Tuning a nanobody against GreA

The starting design is a nanobody modelled against transcription elongation factor GreA from Candidatus Uhrbacteria. It meets the target with CDR2, CDR3 and a broad patch of framework. All structures and outcomes here are computed predictions, and none comes from an experiment.

Target: MARLTSELERLEKIERAAAAAEVRRAGEMGDFSENAGYQAAKAHLRRVNARILSLQERLKTAIPIPSGASDGTVHIGSVVEVEIAGRVTTYEILGSQESDPSRGRISYLSPLGAALMGRATGEEIIAPSGAARIVSVR

Starting nanobody: QVQLQESGGGLVQAGGSLRLSCAASGTLSSFNWAGWYRQAPGKEREFVATIIGSSGTNYADSVKGRFTISRDNAKNTVYLQMNSLKPEDTAVYYCAVARDWLSGDIYWGQGTQVTVSS

Predicted starting complex, target first:
């Protein structure tokens, strides 16, 4: 991630600016349609722009959508696997007060959601049937 | 349906103690989960403590060791003993009960203000 971010910054601040300057300089020479230098400069700028777009898309897909991934703890938006009495169930923690347990969606304010908030994999909470263990946080 | 009324809030100096009470208008024993939540100005309501039955408890890490939840079903009351209070404990405290630990059918009190001065 840090390498992609650094490369994107370099492309945007240094390479795109230089490529745009090349196009301006080649255009100022007044030799446009026959000018291989001008056409090459425009092609270069197009490639730099395409590279920037590619990196931006990779960063979007590489950056996790909200979960406990940043510090490994449960927060709003997390997907949590919980083991209760040997059975693992998956829950998504919602930021609203509404719950939809049949779809595995529970509010962060519900008894279970609230007990999970801030917890990490391996920690236990007290459920009606006894101890419940957090198997994963995504 | 149940109605909840909190009491015992107020202004207290850091390091002090308060005991919150939550009186229920219905039969408290029909709710397996009871708890306390709090909300500071401009922040989301957050979990403080819950009790399952008579002894199963969960606490937020920020209050563990300082706060104790208990319930007395004969008196239809839930309590929160708050010791070693800190300015960051300042909030409106809400009592809550639920029958189903997974659903969002949470019954809330009206809240009581706790203010901890430094």
């Amino acid at each position: 991630m840090a390498r992609l971010t650094s490369e994107l910054e370099r492309l945007e601040k240094i390479e795109r600016a230089a490529a745009a300057a090349e196009v301006r300089r080649a255009g100022e020479m007044g030799d446009f349609s026959e000018n291989a230098g001008y056409q090459a400069a425009k092609a270069h700028l197009r490639r730099v722009n395409a590279r920037i777009l590619s990196l931006q898309e990779r960063l979007k897909t590489a950056i996790p959508i909200p979960s406990g991934a940043s510090d490994g703890t449960v927060h709003i938006g997390s997907v949590v696997e919980v083991e209760i009495a040997g059975r693992v169930t998956t829950y998504e923690i919602l930021g609203s007060q509404e719950s939809d347990p049949s779809r595995g969606r529970i509010s962060y304010l519900s008894p279970l959601g609230a007990a999970l908030m801030g917890r990490a994999t391996g920690e236990e909470i007290i459920a009606p049937s006894g101890a419940a263990r957090i198997v994963s946080v995504r | 349906q149940v109605q909840l009324q909190e009491s015992g809030g107020g202004l207290v100096q850091a390091g002090g103690s308060l005991r919150l009470s939550c009186a229920a208008s219905g039969t408290l024993s029909s709710f397996n989960w009871a708890g306390w939540y709090r909300q500071a100005p401009g922040k989301e309501r957050e979990f403080v403590a819950t009790i399952i039955g008579s002894s199963g408890t969960n606490y937020a890490d920020s209050v563990k060791g300082r706060f104790t939840i208990s319930r007395d079903n004969a008196k239809n009351t839930v309590y929160l003993q708050m010791n070693s209070l800190k300015p960051e404990d300042t909030a409106v405290y809400y009592c809550a009960v639920a029958r189903d630990w997974l659903s969002g059918d949470i019954y809330w009190g009206q809240g009581t203000q706790v203010t901890v001065s430094s």

Numbering runs sequentially along each chain, without an antibody scheme. In CDR3, W101 lies against the target's I84, P111, L112, A127 and P128, with its neighbour L102 also touching L112. CDR2 runs alongside target residues I126 to P128. From the framework, Y37, R45 and W108 surround the target's L109, while D61 forms a salt bridge with its R119.

Every substitution is in the nanobody, and each mutant is compared with its parent, the best design so far.

1. G56->K with L102->R outperforms the starting design in silico. In CDR2, glycine only grazes the target's I126, whereas lysine rests against it and hydrogen bonds to the P128 backbone. Arginine keeps leucine's contacts with target Y91, P101 and L112, and its backbone adds a hydrogen bond to S99. Either substitution could explain the gain, and both carry forward.

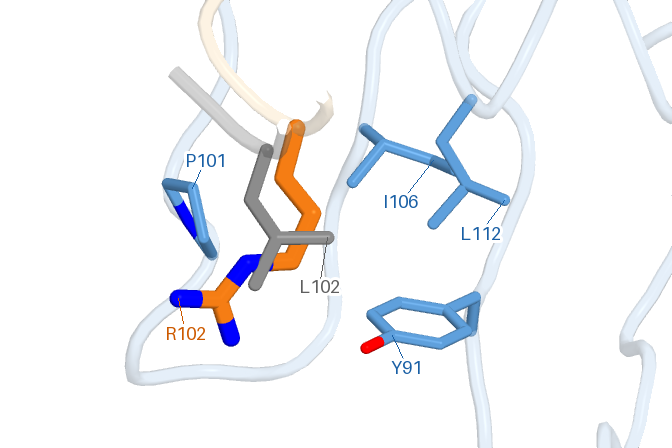
L102->R near target Y91, P101, I106 and L112, with the old side chain gray, the new one orange and target residues blue. In every panel, a dashed line is a polar contact in that particular model; the discussion ignores those that don't recur across predictions.

2. W33->H with I52->G underperforms the parent by a wide margin in silico. In CDR1, tryptophan touches target P111 and P128, but histidine meets E124 and I126 instead. Glycine loses isoleucine's contacts with A127 and P128. The nanobody sits differently, suggesting that one or both large side chains help set its orientation.

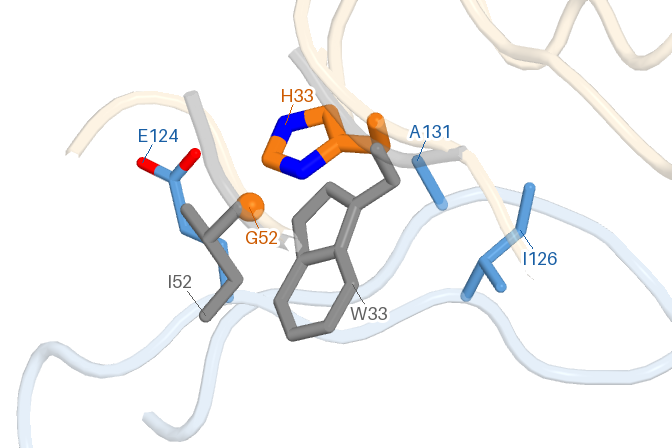
W33->H and I52->G near target E124, I126 and A131, with the parent overlaid on the new pose.

3. W101->L alone underperforms badly in silico. Tryptophan spans target I84, L112, A127 and P128 and shares a backbone hydrogen bond with L112. The mutant cannot be placed reliably, perhaps because leucine covers too little of this nonpolar surface.

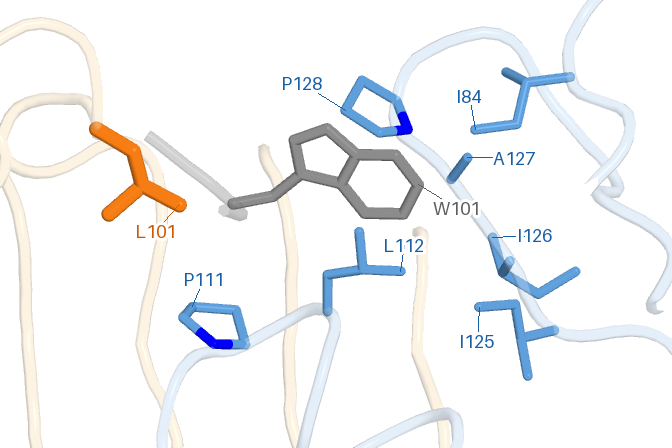
W101->L laid onto the parent's pose, among target residues including I84, L112 and P128.

4. Combining N58->T and R102->V gives a mutant that greatly underperforms in silico. Threonine still touches target I126 but loses asparagine's hydrogen bond to its backbone and the contact with A115. Valine gives up Y91, P101 and L112, and its backbone bonds to S110 instead of S99. The nanobody shifts, and its Y37 loses hold of target L109 and A114.

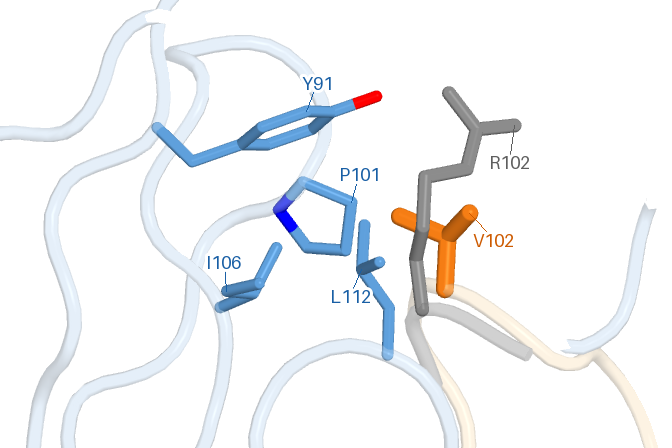
R102->V beside target Y91, P101, I106 and L112.

5. With I52->T and I106->L, the design strongly underperforms in silico. The smaller, more polar threonine keeps target P128 but loses A127, while leucine touches L109 just as isoleucine does. The nanobody's K56 also loses its hydrogen bond to P128. A loosened CDR2 is a plausible cause, though the two substitutions cannot be separated.

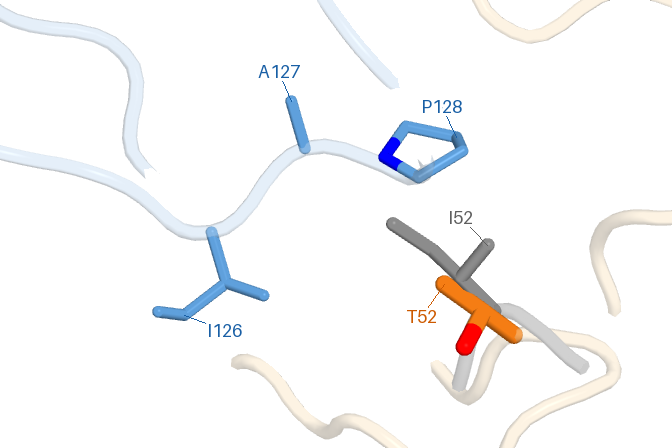
I52->T beside target I126, A127 and P128.

6. S103->F, on its own, underperforms severely in silico. This CDR3 serine only brushes target S99, S110 and P111, yet replacing it leaves no dependable binding arrangement. There may be too little room for a ring, or the loop may need serine to keep its shape.

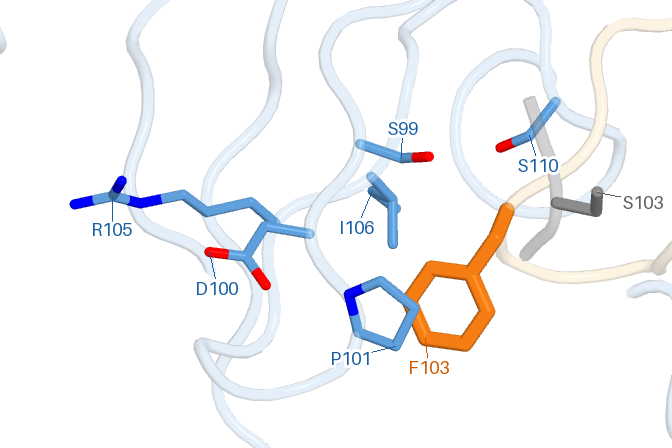
S103->F among target residues including S99, P101 and S110.

7. N58->I together with S103->F also underperforms heavily in silico. Isoleucine's side chain cannot reproduce asparagine's hydrogen bond to the target's I126 backbone. Again the placement is uncertain, and since S103->F does that by itself, we learn little about position 58.

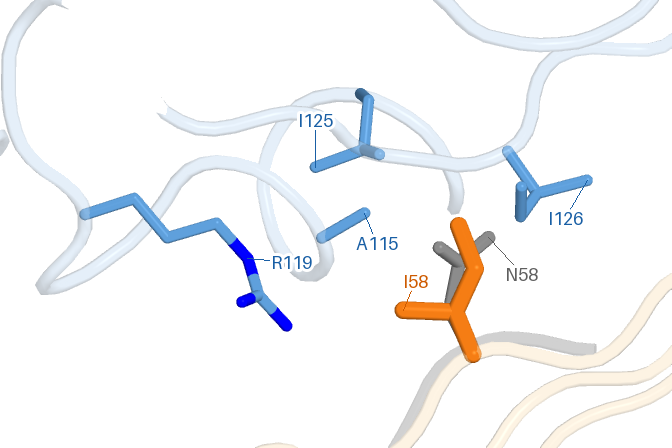
N58->I laid onto the parent's pose, near target A115, R119, I125 and I126.

8. W101->F with R102->F outperforms the parent in silico. F101 keeps the backbone bond to target L112 and the contacts with A127 and P128, giving up I84 but gaining P111 and A115. F102 leaves the target's Y91, S99 and P101 to lie against I84, L112 and P128. The two rings appear to share the nonpolar patch effectively, and both enter the new parent.

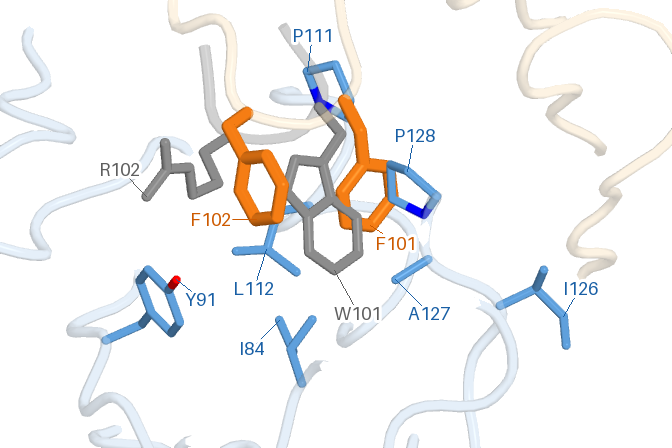
W101->F and R102->F near target I84, P111, L112 and P128, with the parent overlaid on the new pose.

9. The mutant carrying K56->L and Y59->R underperforms in silico. Leucine retains target I126 but loses both the packing and the hydrogen bond at P128. Position 59 bonds to target R119 through its backbone, and that link survives. The contacts point toward the missing lysine, although a new positive charge near R119 could also count.

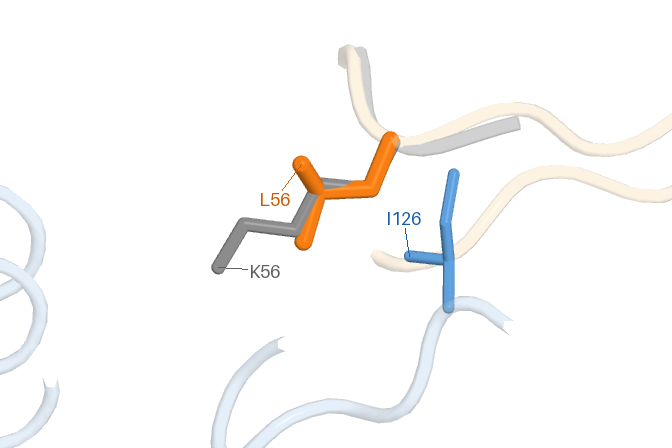
K56->L beside target I126, with the parent overlaid on the new pose.

10. G104->D alone outperforms the parent in silico. Glycine scarcely reaches target S99 and P101, while aspartate hydrogen bonds to the first and leans on the second. A short polar side chain seems well matched to this target loop, and D104 carries forward.

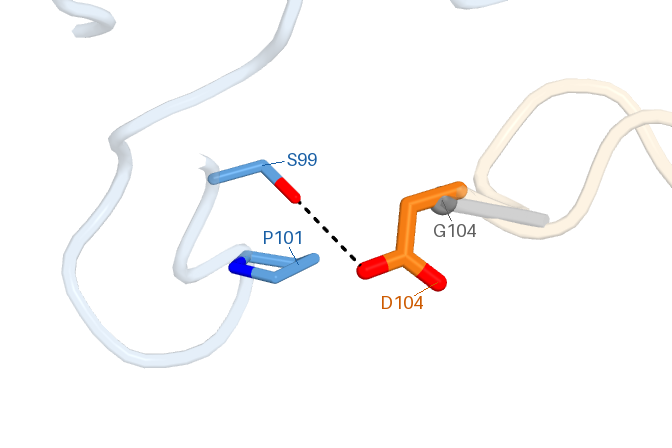
G104->D beside target S99 and P101.

11. Pairing F102->L with D104->A makes the design underperform in silico. Leucine holds target L112 but lacks the ring's contacts with I84 and P128. Alanine stays against target P101 without the hydrogen bond to S99. Each substitution gives something up and hydrogen bonds rearrange elsewhere, so neither can take the blame alone.

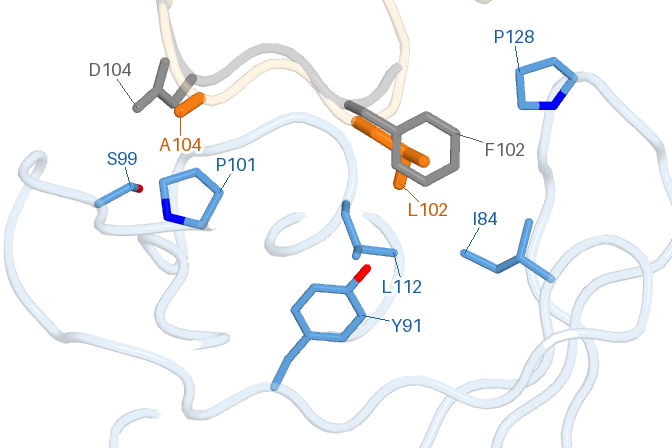
F102->L and D104->A among target residues including I84, S99, P101, L112 and P128.

12. F101->T plus I106->V underperforms by a large margin in silico. Threonine preserves the backbone bond to target L112 but loses A115 and A127. Valine keeps P111 while dropping L109 and S110, and the nanobody's K56 lets go of target P128. Shrinking both side chains probably leaves the interface underfilled.

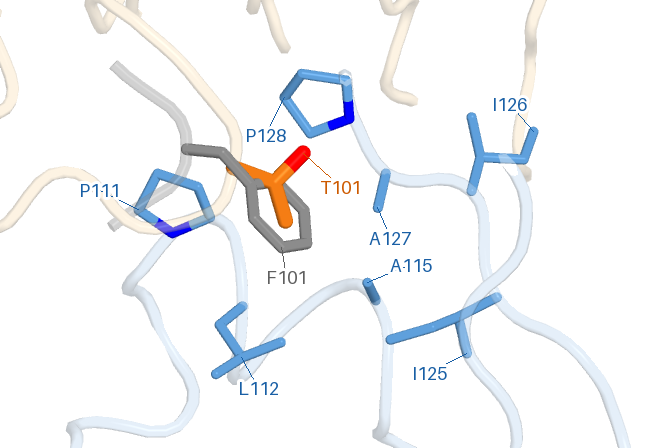
F101->T among target residues including P111, L112, A115 and A127.

13. T57->V with D104->T roughly ties the parent in silico. Either residue at 57 makes only glancing contact with target I126. Threonine at 104 lies against target S99 and P101 without aspartate's hydrogen bond, suggesting that packing can stand in for it. The parent is retained.

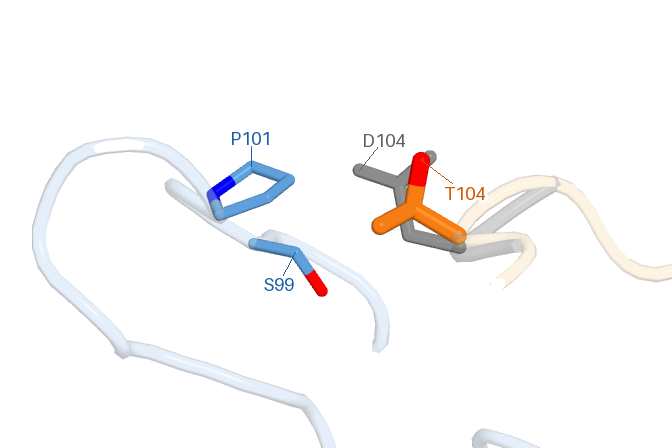
D104->T beside target S99 and P101.

14. Given K56->V and S103->H, the nanobody drastically underperforms in silico. No trustworthy complex emerges, so the new contacts are unknown. Valine cannot supply lysine's hydrogen bond to the target's P128 backbone, and histidine again puts a ring at 103, where serine lightly touches target S110 and P111. Either could be responsible.

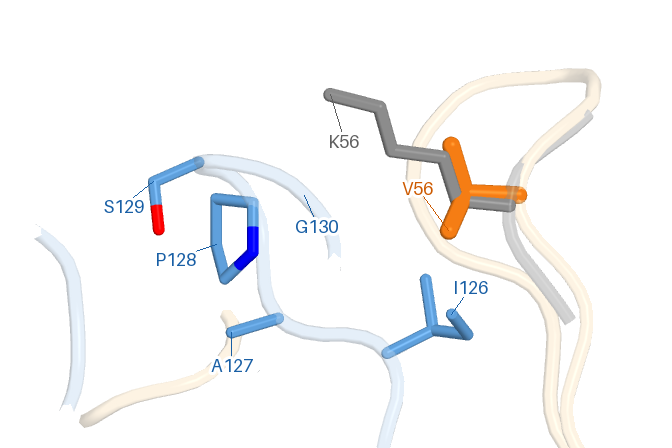
K56->V laid onto the parent's pose, near target residues I126 to G130.

15. Y59->F with F101->L substantially underperforms in silico. Position 59 loses its backbone bond to target R119. Leucine keeps most of F101's contacts but misses A115, while the nanobody's I52 and K56 slip off target P128 and its N58 loses the bond to I126. Together with mutant 3, this suggests a preference for an aromatic ring at 101.

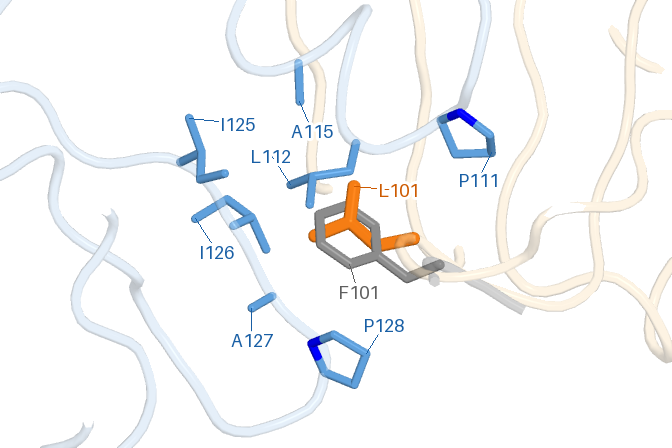
F101->L among target residues including P111, L112, A115 and P128.

16. K56->Y combined with I106->L underperforms sharply in silico. Tyrosine finds no lasting contact in place of lysine's hold on target I126 and P128, and the nanobody's N58 and Y59 lose their hydrogen bonds too. Leucine keeps target L109 and P111 but loses S110. Most of the losses are in CDR2, though I106->L also appears in mutant 5 and may contribute.

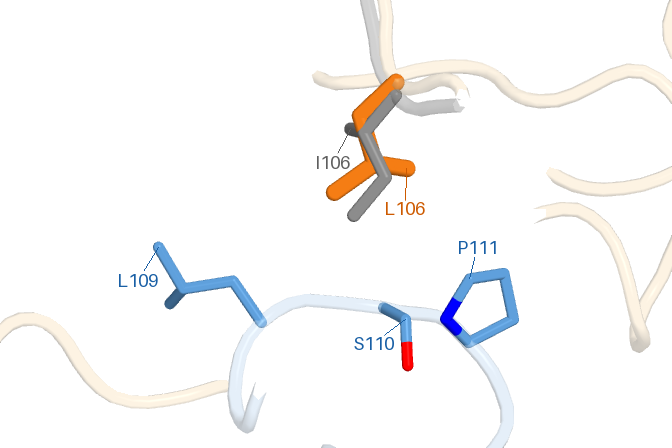
I106->L near target L109, S110 and P111, with the parent overlaid on the new pose.

The best design is mutant 10, which far outperforms the start in silico and has a confidently predicted interface. Its net substitutions are G56->K, W101->F, L102->F and G104->D.

Final nanobody: QVQLQESGGGLVQAGGSLRLSCAASGTLSSFNWAGWYRQAPGKEREFVATIIGSSKTNYADSVKGRFTISRDNAKNTVYLQMNSLKPEDTAVYYCAVARDFFSDDIYWGQGTQVTVSS

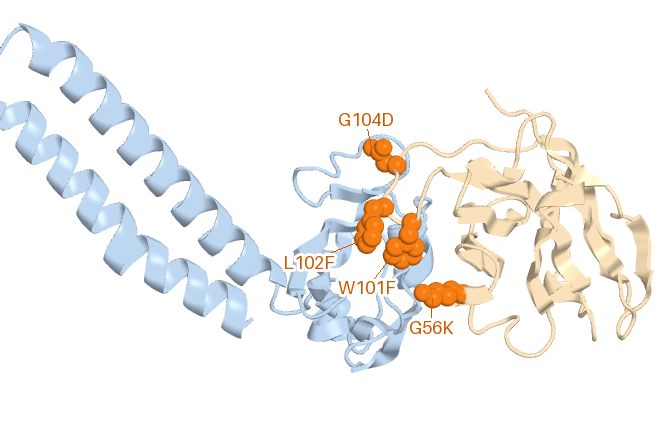
The final complex, with the target pale blue, the nanobody pale orange and side chains that differ from the start as orange spheres.

The predictions favor a binder that covers GreA's nonpolar patch of I84, P111, L112, A115, A127 and P128 with aromatic rings, best supplied here by phenylalanines at 101 and 102. Beside these, they favor a small serine at 103 and a short polar residue at 104, aspartate or possibly threonine, facing target S99 and P101.

In CDR2, the favored arrangement has nonpolar I52 against target A127 and P128, with K56 and N58 offering hydrogen bonds to the target backbone. The nanobody's Y37, R45, I106 and W108 enclose target L109, its W33 rests on P111, and its Y59 backbone and D61 engage R119. Support for these positions comes from paired substitutions or modelled contacts alone.

The predictions argue most clearly against a smaller, nonaromatic residue at 101 or a bulky ring at 103. Every mutant that replaces K56, I52, N58 or I106 also underperforms, always alongside another substitution, so even conservative swaps there deserve caution.